Reading a nanobody interface on a ribonuclease P protein

The surface this nanobody covers runs across a helix, several strands and nearby loops of its target, the ribonuclease P protein component of a Bacteroidales bacterium. Every structure and binding effect here is inferred by computation, not observed in an experiment.

Target sequence: MDLSYPKSVRLHLRKDLEDLFTGENVFYNSLFKVYYRKTEDIGYSRFAVTVPKKNFKRAVHRNLLKRRVKESIRLNRSFLPEGRNFDFLLVYRVNEINNYAQIEAMVRNVFKCSKLLEK

Starting binder sequence: EVQLVESGGGTVQPGGSLRLSCEVSGTTVSRAVVGWDRQAPGKQRELVATIFINGRTNYADSVKGRFAISRDKDKNTVYLEMNNLKPEDTAVYYCDVLRRIGGGRELDKSWGQGTQVTVSS

This is the structural model for those sequences.
Amino acid sequence: MDLSYPKSVRLHLRKDLEDLFTGENVFYNSLFKVYYRKTEDIGYSRFAVTVPKKNFKRAVHRNLLKRRVKESIRLNRSFLPEGRNFDFLLVYRVNEINNYAQIEAMVRNVFKCSKLLEK
Amino acid sequence: EVQLVESGGGTVQPGGSLRLSCEVSGTTVSRAVVGWDRQAPGKQRELVATIFINGRTNYADSVKGRFAISRDKDKNTVYLEMNNLKPEDTAVYYCDVLRRIGGGRELDKSWGQGTQVTVSS
Repeated sequence: MDLSYPKSVRLHLRKDLEDLFTGENVFYNSLFKVYYRKTEDIGYSRFAVTVPKKNFKRAVHRNLLKRRVKESIRLNRSFLPEGRNFDFLLVYRVNEINNYAQIEAMVRNVFKCSKLLEK
Repeated sequence: EVQLVESGGGTVQPGGSLRLSCEVSGTTVSRAVVGWDRQAPGKQRELVATIFINGRTNYADSVKGRFAISRDKDKNTVYLEMNNLKPEDTAVYYCDVLRRIGGGRELDKSWGQGTQVTVSS
């Protein structure tokens, strides 16, 4: 299975992010607040990750966490429900630097969330 | 810098009502996703209510039908009307804003210091 990010989000991010802002879908787990919307069937889901500046003043820490989250997403997309594509925003909601295994567990939890099966 | 100041908390009896306010500066509430979260002592912060830029709302199941989120563009303020309050609603309530930054290519989230709501029998 292709584990890369298929396209740069930057070229379409303004429109796709604005579409997220018109959604109605939000949930939490222990590490993430997740905003999402269903998308057209394009064969894959798209992701944005933010680490709030309020919790992490130094860019090196924010970038470390973003890399861990993005790598977890890349390696675990197969846990998403079949036949459904989404645009996701994952907001890292805690003020601690969690290790990769902790982050990966919660990314899998996002992908297995029963709310993703609702209509 | 975005600043959020929550107010309107207090102590009420079960079944009572409160209205929380959140004054926002440094960003425009009508162009952001805004909401309320809460955190009870010893518990993790949880979702309460969200209002999206198109006016659609999302509520936690535990508050549906009792709480109503709204915003006032002219005052740049977000509200939470809380009715039929229960002891389990006791928490610090935080207003938050999710906004675009970096020319619209990035997102950031900010929140205030919170306001205490206590529902005691």

Numbering is sequential along each chain, with no antibody scheme. Each candidate replaces binder residues in the reference, the best design so far, and is compared with it.

1. Q: Arginine 31 in the binder's CDR1 only grazes target Phe21. What happens to binding when it changes to lysine? A: It likely stays put. Lysine grazes the same ring and keeps the charge, so little changes. The starting design remains the reference.

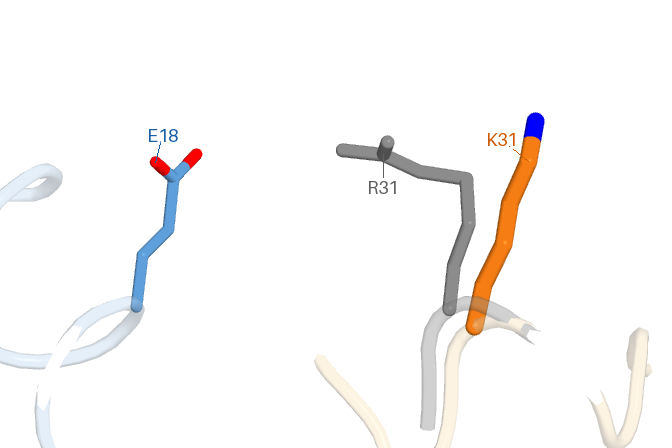
Arginine 31 to lysine near target Glu18, with the old side chain gray, the new one orange and the target's residues blue. The close-ups each come from a single predicted structure, whose polar contacts are dashed; the discussion ignores those that don't recur across predictions.

2. Q: Leucine 98 in CDR3 rests against target Phe21, Tyr35 and Leu89. True or false: leucine 98 to serine would boost predicted affinity. A: False; it falls sharply. The candidate has no reliable modelled pose. A small polar serine probably cannot fill this hydrophobic patch, and leucine stays.

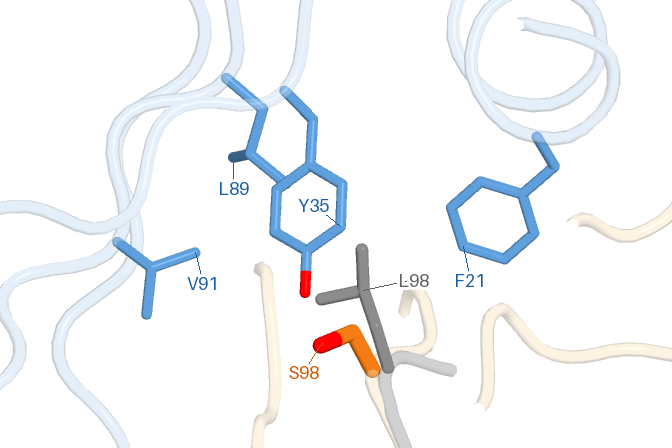
Leucine 98 to serine, laid onto the reference pose, with target Phe21, Tyr35, Leu89 and Val91.

3. Q: Aspartate 96 in CDR3 forms a salt bridge with target Lys33. What is the expected effect of aspartate 96 to glycine? A: It is expected to diminish binding greatly. No dependable pose emerges, plausibly because glycine offers the lysine no opposite charge. Aspartate is kept.

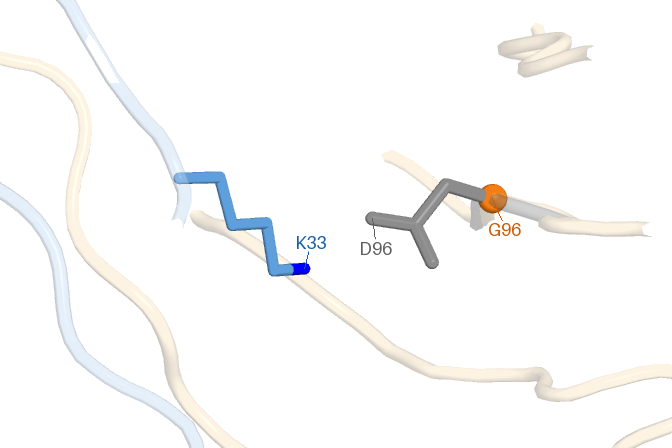
Aspartate 96 to glycine, laid onto the reference pose, with target Lys33.

4. Q: Arginine 105 in CDR3 brushes target Leu13 and Leu17. What happens to binding with arginine 105 to lysine? A: It likely holds steady. Lysine brushes only Leu17, and such faint contacts seem to count for little. The reference stands.

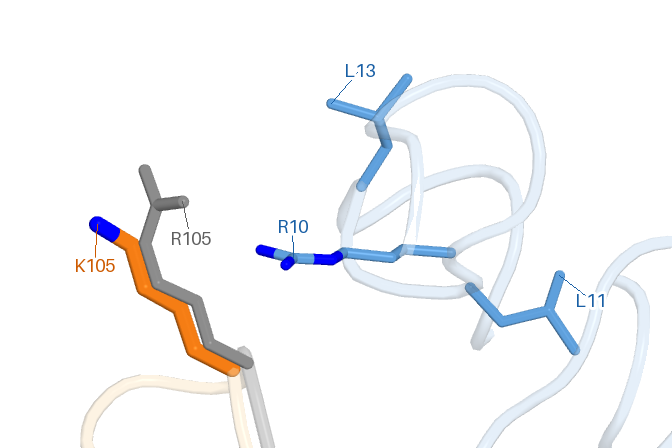
Arginine 105 to lysine, with target Arg10, Leu11 and Leu13.

5. Q: Phenylalanine 52 in CDR2 lies against target Phe21 through Glu24, plus Val26 and Tyr35. True or false: phenylalanine 52 to leucine would raise predicted affinity. A: False; it goes down. The pose shifts, leucine meets only target Glu18 and Phe21, and binder Val33, Leu47 and Thr50 lose contacts too. Leucine appears too small to cover this broad area, so the ring stays.

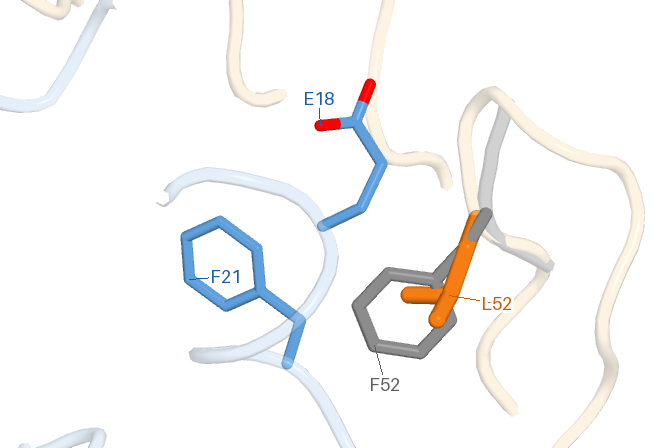
Phenylalanine 52 to leucine, with the old binder laid onto the new pose beside target Glu18 and Phe21.

6. Q: Aspartate 108 in CDR3 touches target Lys53 and hydrogen bonds to its backbone. What should aspartate 108 to glutamate do? A: It is expected to weaken binding greatly. The hydrogen bond survives, but the packing on Lys53 goes, and binder Thr50 and Phe52 lose target Val26. These modest changes do not fully explain so large a drop. Aspartate is retained.

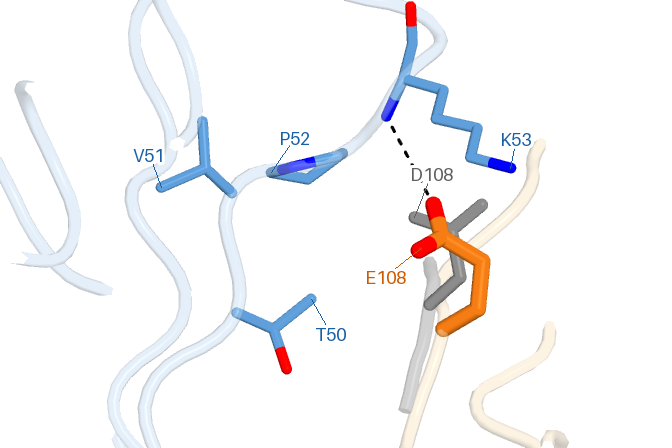
Aspartate 108 to glutamate, with target Thr50, Val51, Pro52 and Lys53.

7. Q: Binder aspartate 96 pairs with target Lys33. What happens to binding with aspartate 96 to leucine? A: It likely drops steeply. No trustworthy pose is found, which suggests that hydrophobic bulk cannot stand in for the charge. The reference is unchanged.

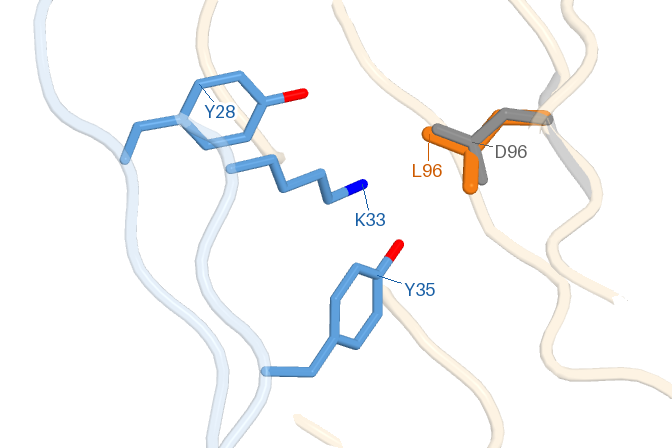
Aspartate 96 to leucine, laid onto the reference pose, with target Tyr28, Lys33 and Tyr35.

8. Q: Lysine 109 in CDR3 touches target Val91 and Lys33, close to the latter's positive charge. True or false: lysine 109 to phenylalanine would boost predicted affinity. A: True, and by a lot. The ring contacts target Lys33, Tyr35, Pro52, Val91 and Arg93, while binder Arg45 and Trp111 also reach Arg93, although binder Asp108 lets go of target Lys53. Relief of charge repulsion and broader packing probably both help. This candidate becomes the reference.

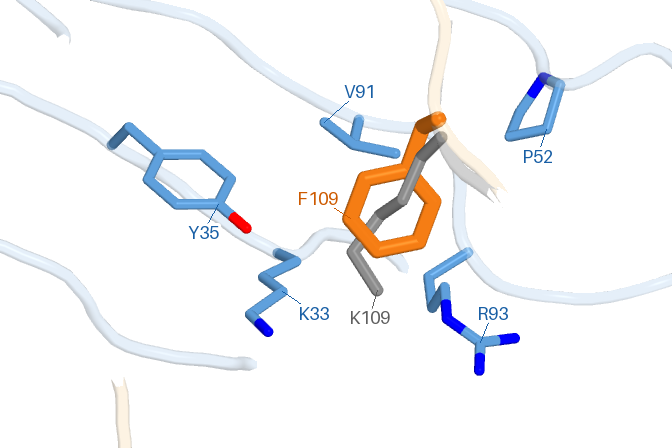
Lysine 109 to phenylalanine, with target Lys33, Tyr35, Pro52, Val91 and Arg93.

9. Q: Binder threonine 50 touches target Val26, phenylalanine 52 and leucine 98 share target Phe21 and Tyr35, and phenylalanine 109 covers the site around target Val91. What is expected from threonine 50 to asparagine, phenylalanine 52 to asparagine, leucine 98 to isoleucine and phenylalanine 109 to isoleucine together? A: Binding is expected to diminish. The pose shifts and both asparagines make only glancing contact. Ile98 loses target Leu89, and Ile109 keeps only target Pro52. Thinner packing is a likely cause, but no single replacement can be blamed, and none is kept.

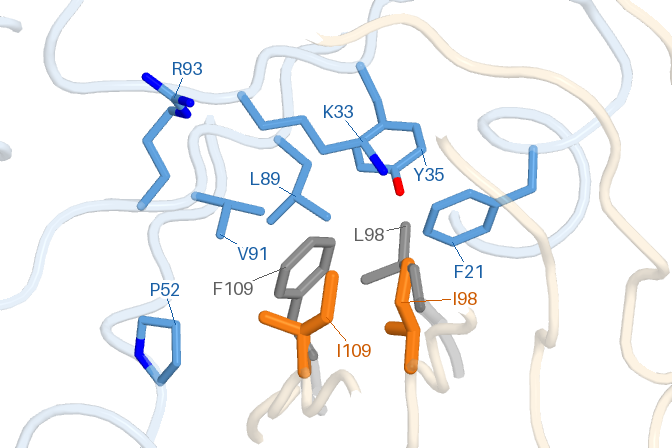
Phenylalanine 109 to isoleucine and leucine 98 to isoleucine, with target residues including Phe21, Tyr35, Pro52 and Leu89.

10. Q: Asparagine 58 in CDR2 hydrogen bonds to the backbone of target Glu24 and touches Val26. What happens to binding with asparagine 58 to glycine? A: It likely stays level. Glycine makes no lasting contact, so those interactions appear dispensable. The reference keeps asparagine.

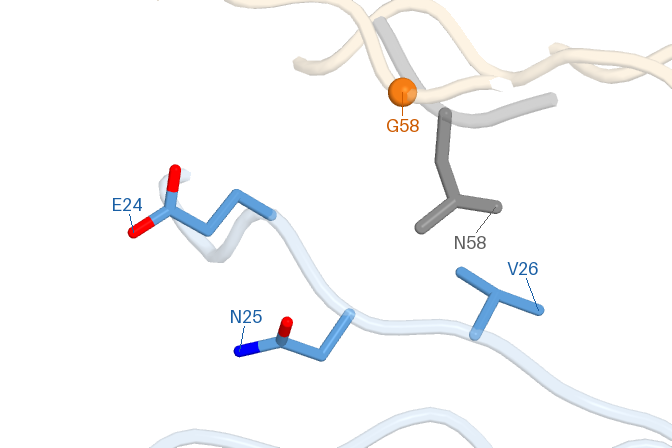
Asparagine 58 to glycine, with target Glu24, Asn25 and Val26.

11. Q: In the reference, arginine 100 of CDR3 leans on target Glu18 and Phe21. True or false: arginine 100 to phenylalanine would increase predicted affinity. A: True, it goes up. The ring contacts Arg14, Leu17, Glu18 and Phe21 along the target helix, and binder Asp108 regains target Lys53. A flat, uncharged side chain probably suits this face better than another positive charge near Arg14. This is the new reference.

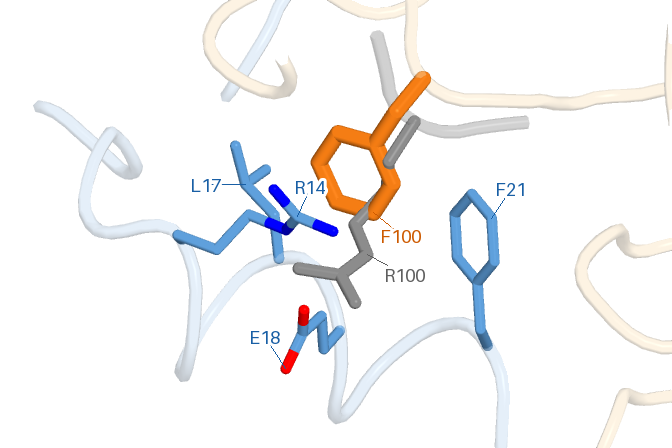
Arginine 100 to phenylalanine, with target Arg14, Leu17, Glu18 and Phe21.

12. Q: Binder aspartate 96 still bridges to target Lys33. What is the expected effect of aspartate 96 to phenylalanine? A: Binding is expected to fall greatly. The pose shifts, the ring lands on target Phe21, and binder Asp37 loses target Tyr28. The salt bridge seems to help position the whole binder, and aspartate stays.

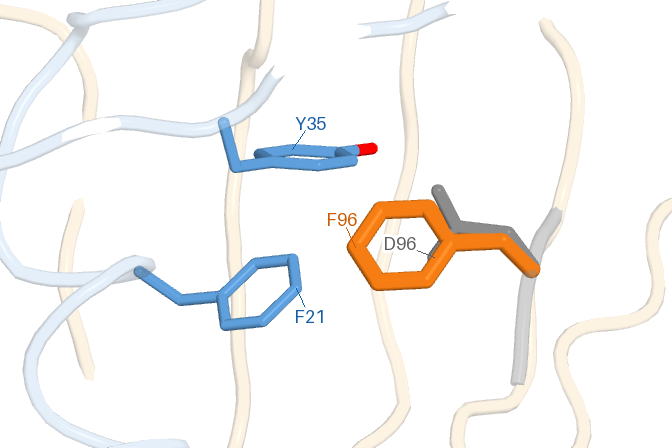
Aspartate 96 to phenylalanine, with the old binder laid onto the new pose beside target Phe21 and Tyr35.

13. Q: Binder phenylalanine 52 and isoleucine 53 sit on target Phe21 and Thr22, aspartate 96 pairs with target Lys33, and glycine 104 grazes target Arg14. What happens with phenylalanine 52 to leucine, isoleucine 53 to valine, aspartate 96 to glutamate and glycine 104 to leucine combined? A: Binding likely goes far down. Glu96 keeps the salt bridge and Leu104 meets target Arg14, but the pose shifts, moving Leu52 and Val53 toward target Glu18. Leu52 was unfavorable alone and may contribute, though the others are not tested separately. All four are dropped.

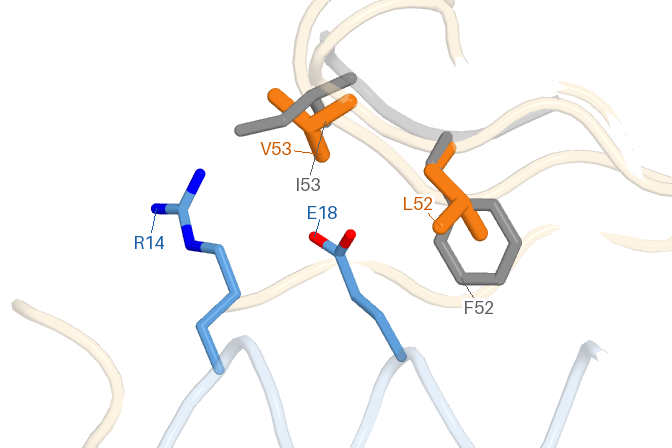
Phenylalanine 52 to leucine and isoleucine 53 to valine, with the old binder laid onto the new pose beside target Arg14 and Glu18.

14. Q: Binder phenylalanine 109 contacts target Lys33, Tyr35, Pro52, Val91 and Arg93. True or false: phenylalanine 109 to glutamate would boost predicted affinity. A: False; it stays level. Glutamate forms salt bridges with Lys33 and Arg93 and a hydrogen bond to Tyr35. Charge pairing apparently makes up for the lost ring, so two quite different chemistries suit this site. The reference keeps phenylalanine.

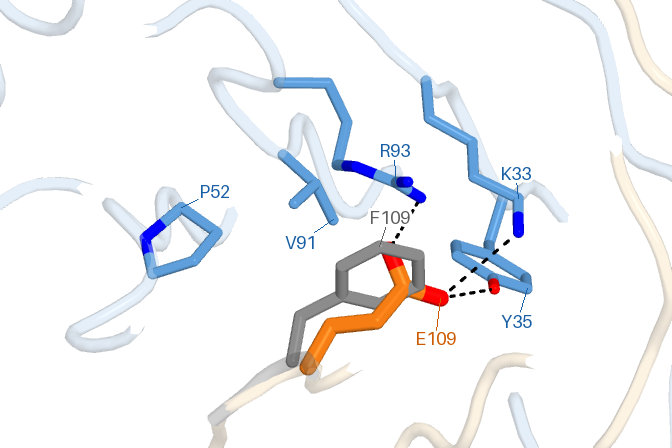
Phenylalanine 109 to glutamate, with target Lys33, Tyr35, Pro52, Val91 and Arg93.

15. Q: Binder phenylalanine 52 spans target Phe21 through Glu24, Val26 and Tyr35. What should phenylalanine 52 to leucine do in the present reference? A: It is expected to reduce binding. Leucine reaches only Phe21 and Thr22, and binder Ile53 loses its backbone hydrogen bond to Phe21. The larger ring probably steadies its neighbors as well, and it stays.

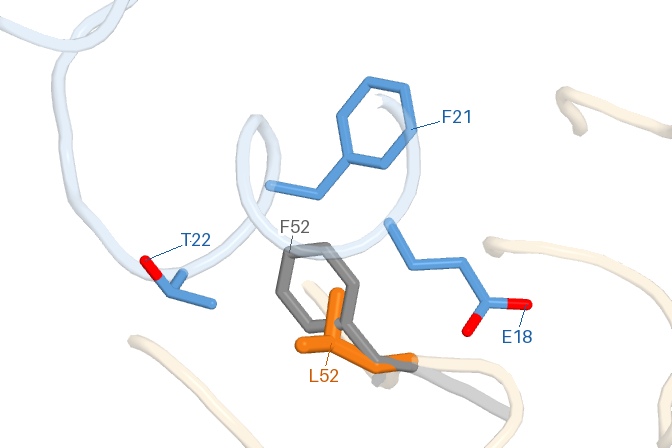
Phenylalanine 52 to leucine, with the old binder laid onto the new pose beside target Glu18, Phe21 and Thr22.

16. Q: Isoleucine 53 in CDR2 touches target Phe21 and Thr22, and its backbone hydrogen bonds to that of Phe21. What happens to binding with isoleucine 53 to threonine? A: It likely stays put. Threonine keeps the backbone bond and adds another to Phe21's backbone, but loses Thr22, seemingly an even trade. The reference stands.

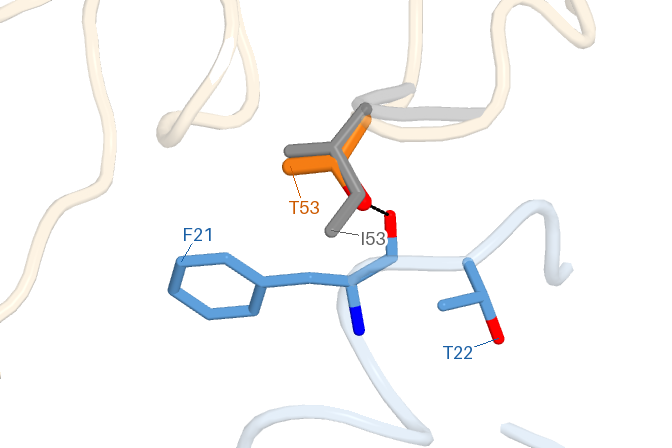
Isoleucine 53 to threonine, with target Phe21 and Thr22.

17. Q: Threonine 50 in CDR2 rests on target Val26. True or false: threonine 50 to alanine would improve predicted affinity. A: False; it is about the same. Alanine only skims Val26, suggesting that this contact matters little. Threonine remains.

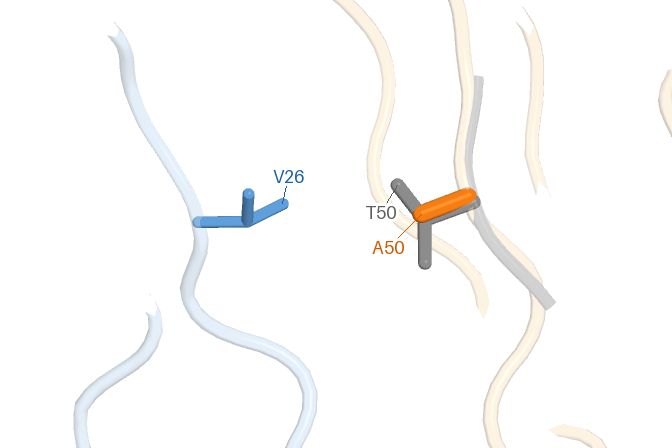
Threonine 50 to alanine, with target Val26.

18. Q: Binder phenylalanine 109 lies against target Lys33, Arg93 and their neighbors. What is the expected effect of phenylalanine 109 to lysine? A: It is expected to diminish binding greatly. The packing disappears, and a positive charge returns beside Lys33. Since both phenylalanine and glutamate are accepted here, repulsion is the likely reason. The reference is unchanged.

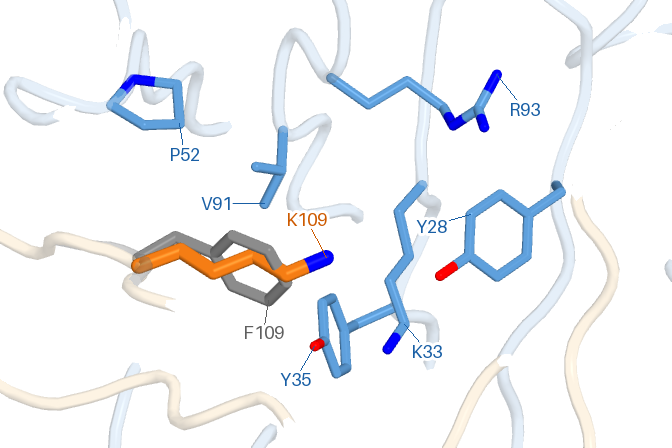
Phenylalanine 109 to lysine, with target residues including Lys33, Tyr35, Val91 and Arg93.

19. Q: Binder arginine 31 now lies near the like charge of target Arg14, phenylalanine 52 and isoleucine 53 cover target Phe21 and Thr22, and arginine 105 has no stable contact. What happens with arginine 31 to lysine, phenylalanine 52 to tryptophan, isoleucine 53 to threonine and arginine 105 to proline together? A: Binding likely goes up. Trp52 keeps the broad coverage, exchanging target Glu24 for Asn25, and Thr53 adds its hydrogen bond. Lys31 grazes target Phe21, Pro105 skims target His12, Leu13, Arg14 and Leu17, and the backbones of binder Gly102 and Gly103 gain hydrogen bonds to Arg14. Lys31 and Thr53 were each neutral in earlier candidates, so the larger ring or a loop stiffened by proline may be responsible, but neither is isolated. All four are carried forward.

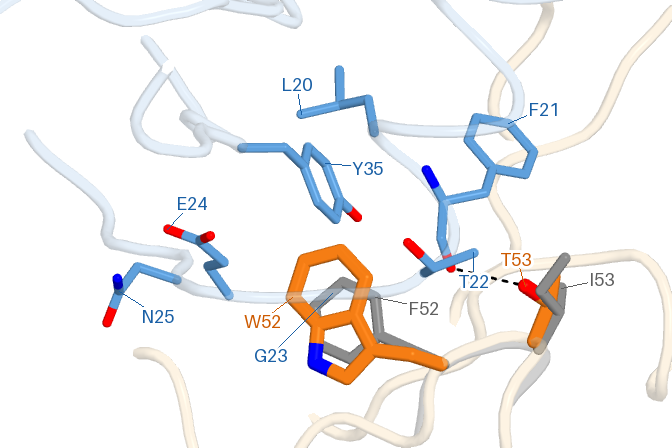
Phenylalanine 52 to tryptophan and isoleucine 53 to threonine, with target Leu20 through Asn25 and Tyr35.

That candidate is the best overall, with a confidently modelled interface and far better predicted binding than the start. It carries Lys31, Trp52, Thr53, Phe100, Pro105 and Phe109.

Final binder sequence: EVQLVESGGGTVQPGGSLRLSCEVSGTTVSKAVVGWDRQAPGKQRELVATIWTNGRTNYADSVKGRFAISRDKDKNTVYLEMNNLKPEDTAVYYCDVLRFIGGGPELDFSWGQGTQVTVSS

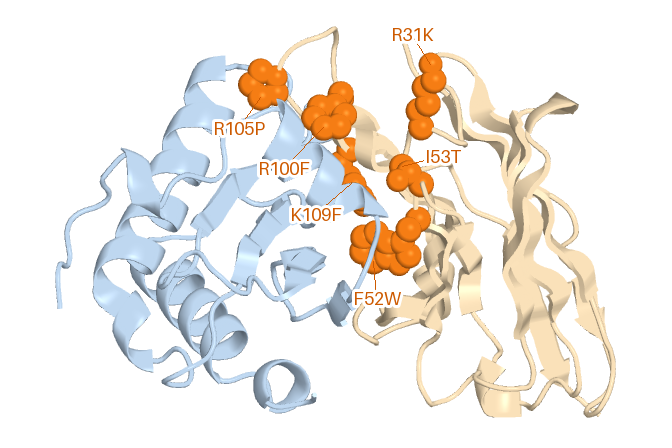
The whole final complex, with the target pale blue, the binder pale orange and side chains that differ from the start as orange spheres.

What does this target want from a binder? The predictions favor generous nonpolar packing around target Phe21 and Tyr35, with a large aromatic at binder position 52, leucine at 98 and phenylalanine at 100 against the helix. They favor aspartate at 96 to pair with target Lys33, and aspartate over glutamate at 108. Position 109, between target Lys33 and Arg93, does about equally well with phenylalanine or glutamate. Binder positions 31, 50, 53, 58 and 105 tolerate the single replacements tried. The predictions argue against lysine at 109, an uncharged residue at 96, and shrinking the side chains at 52 or 98.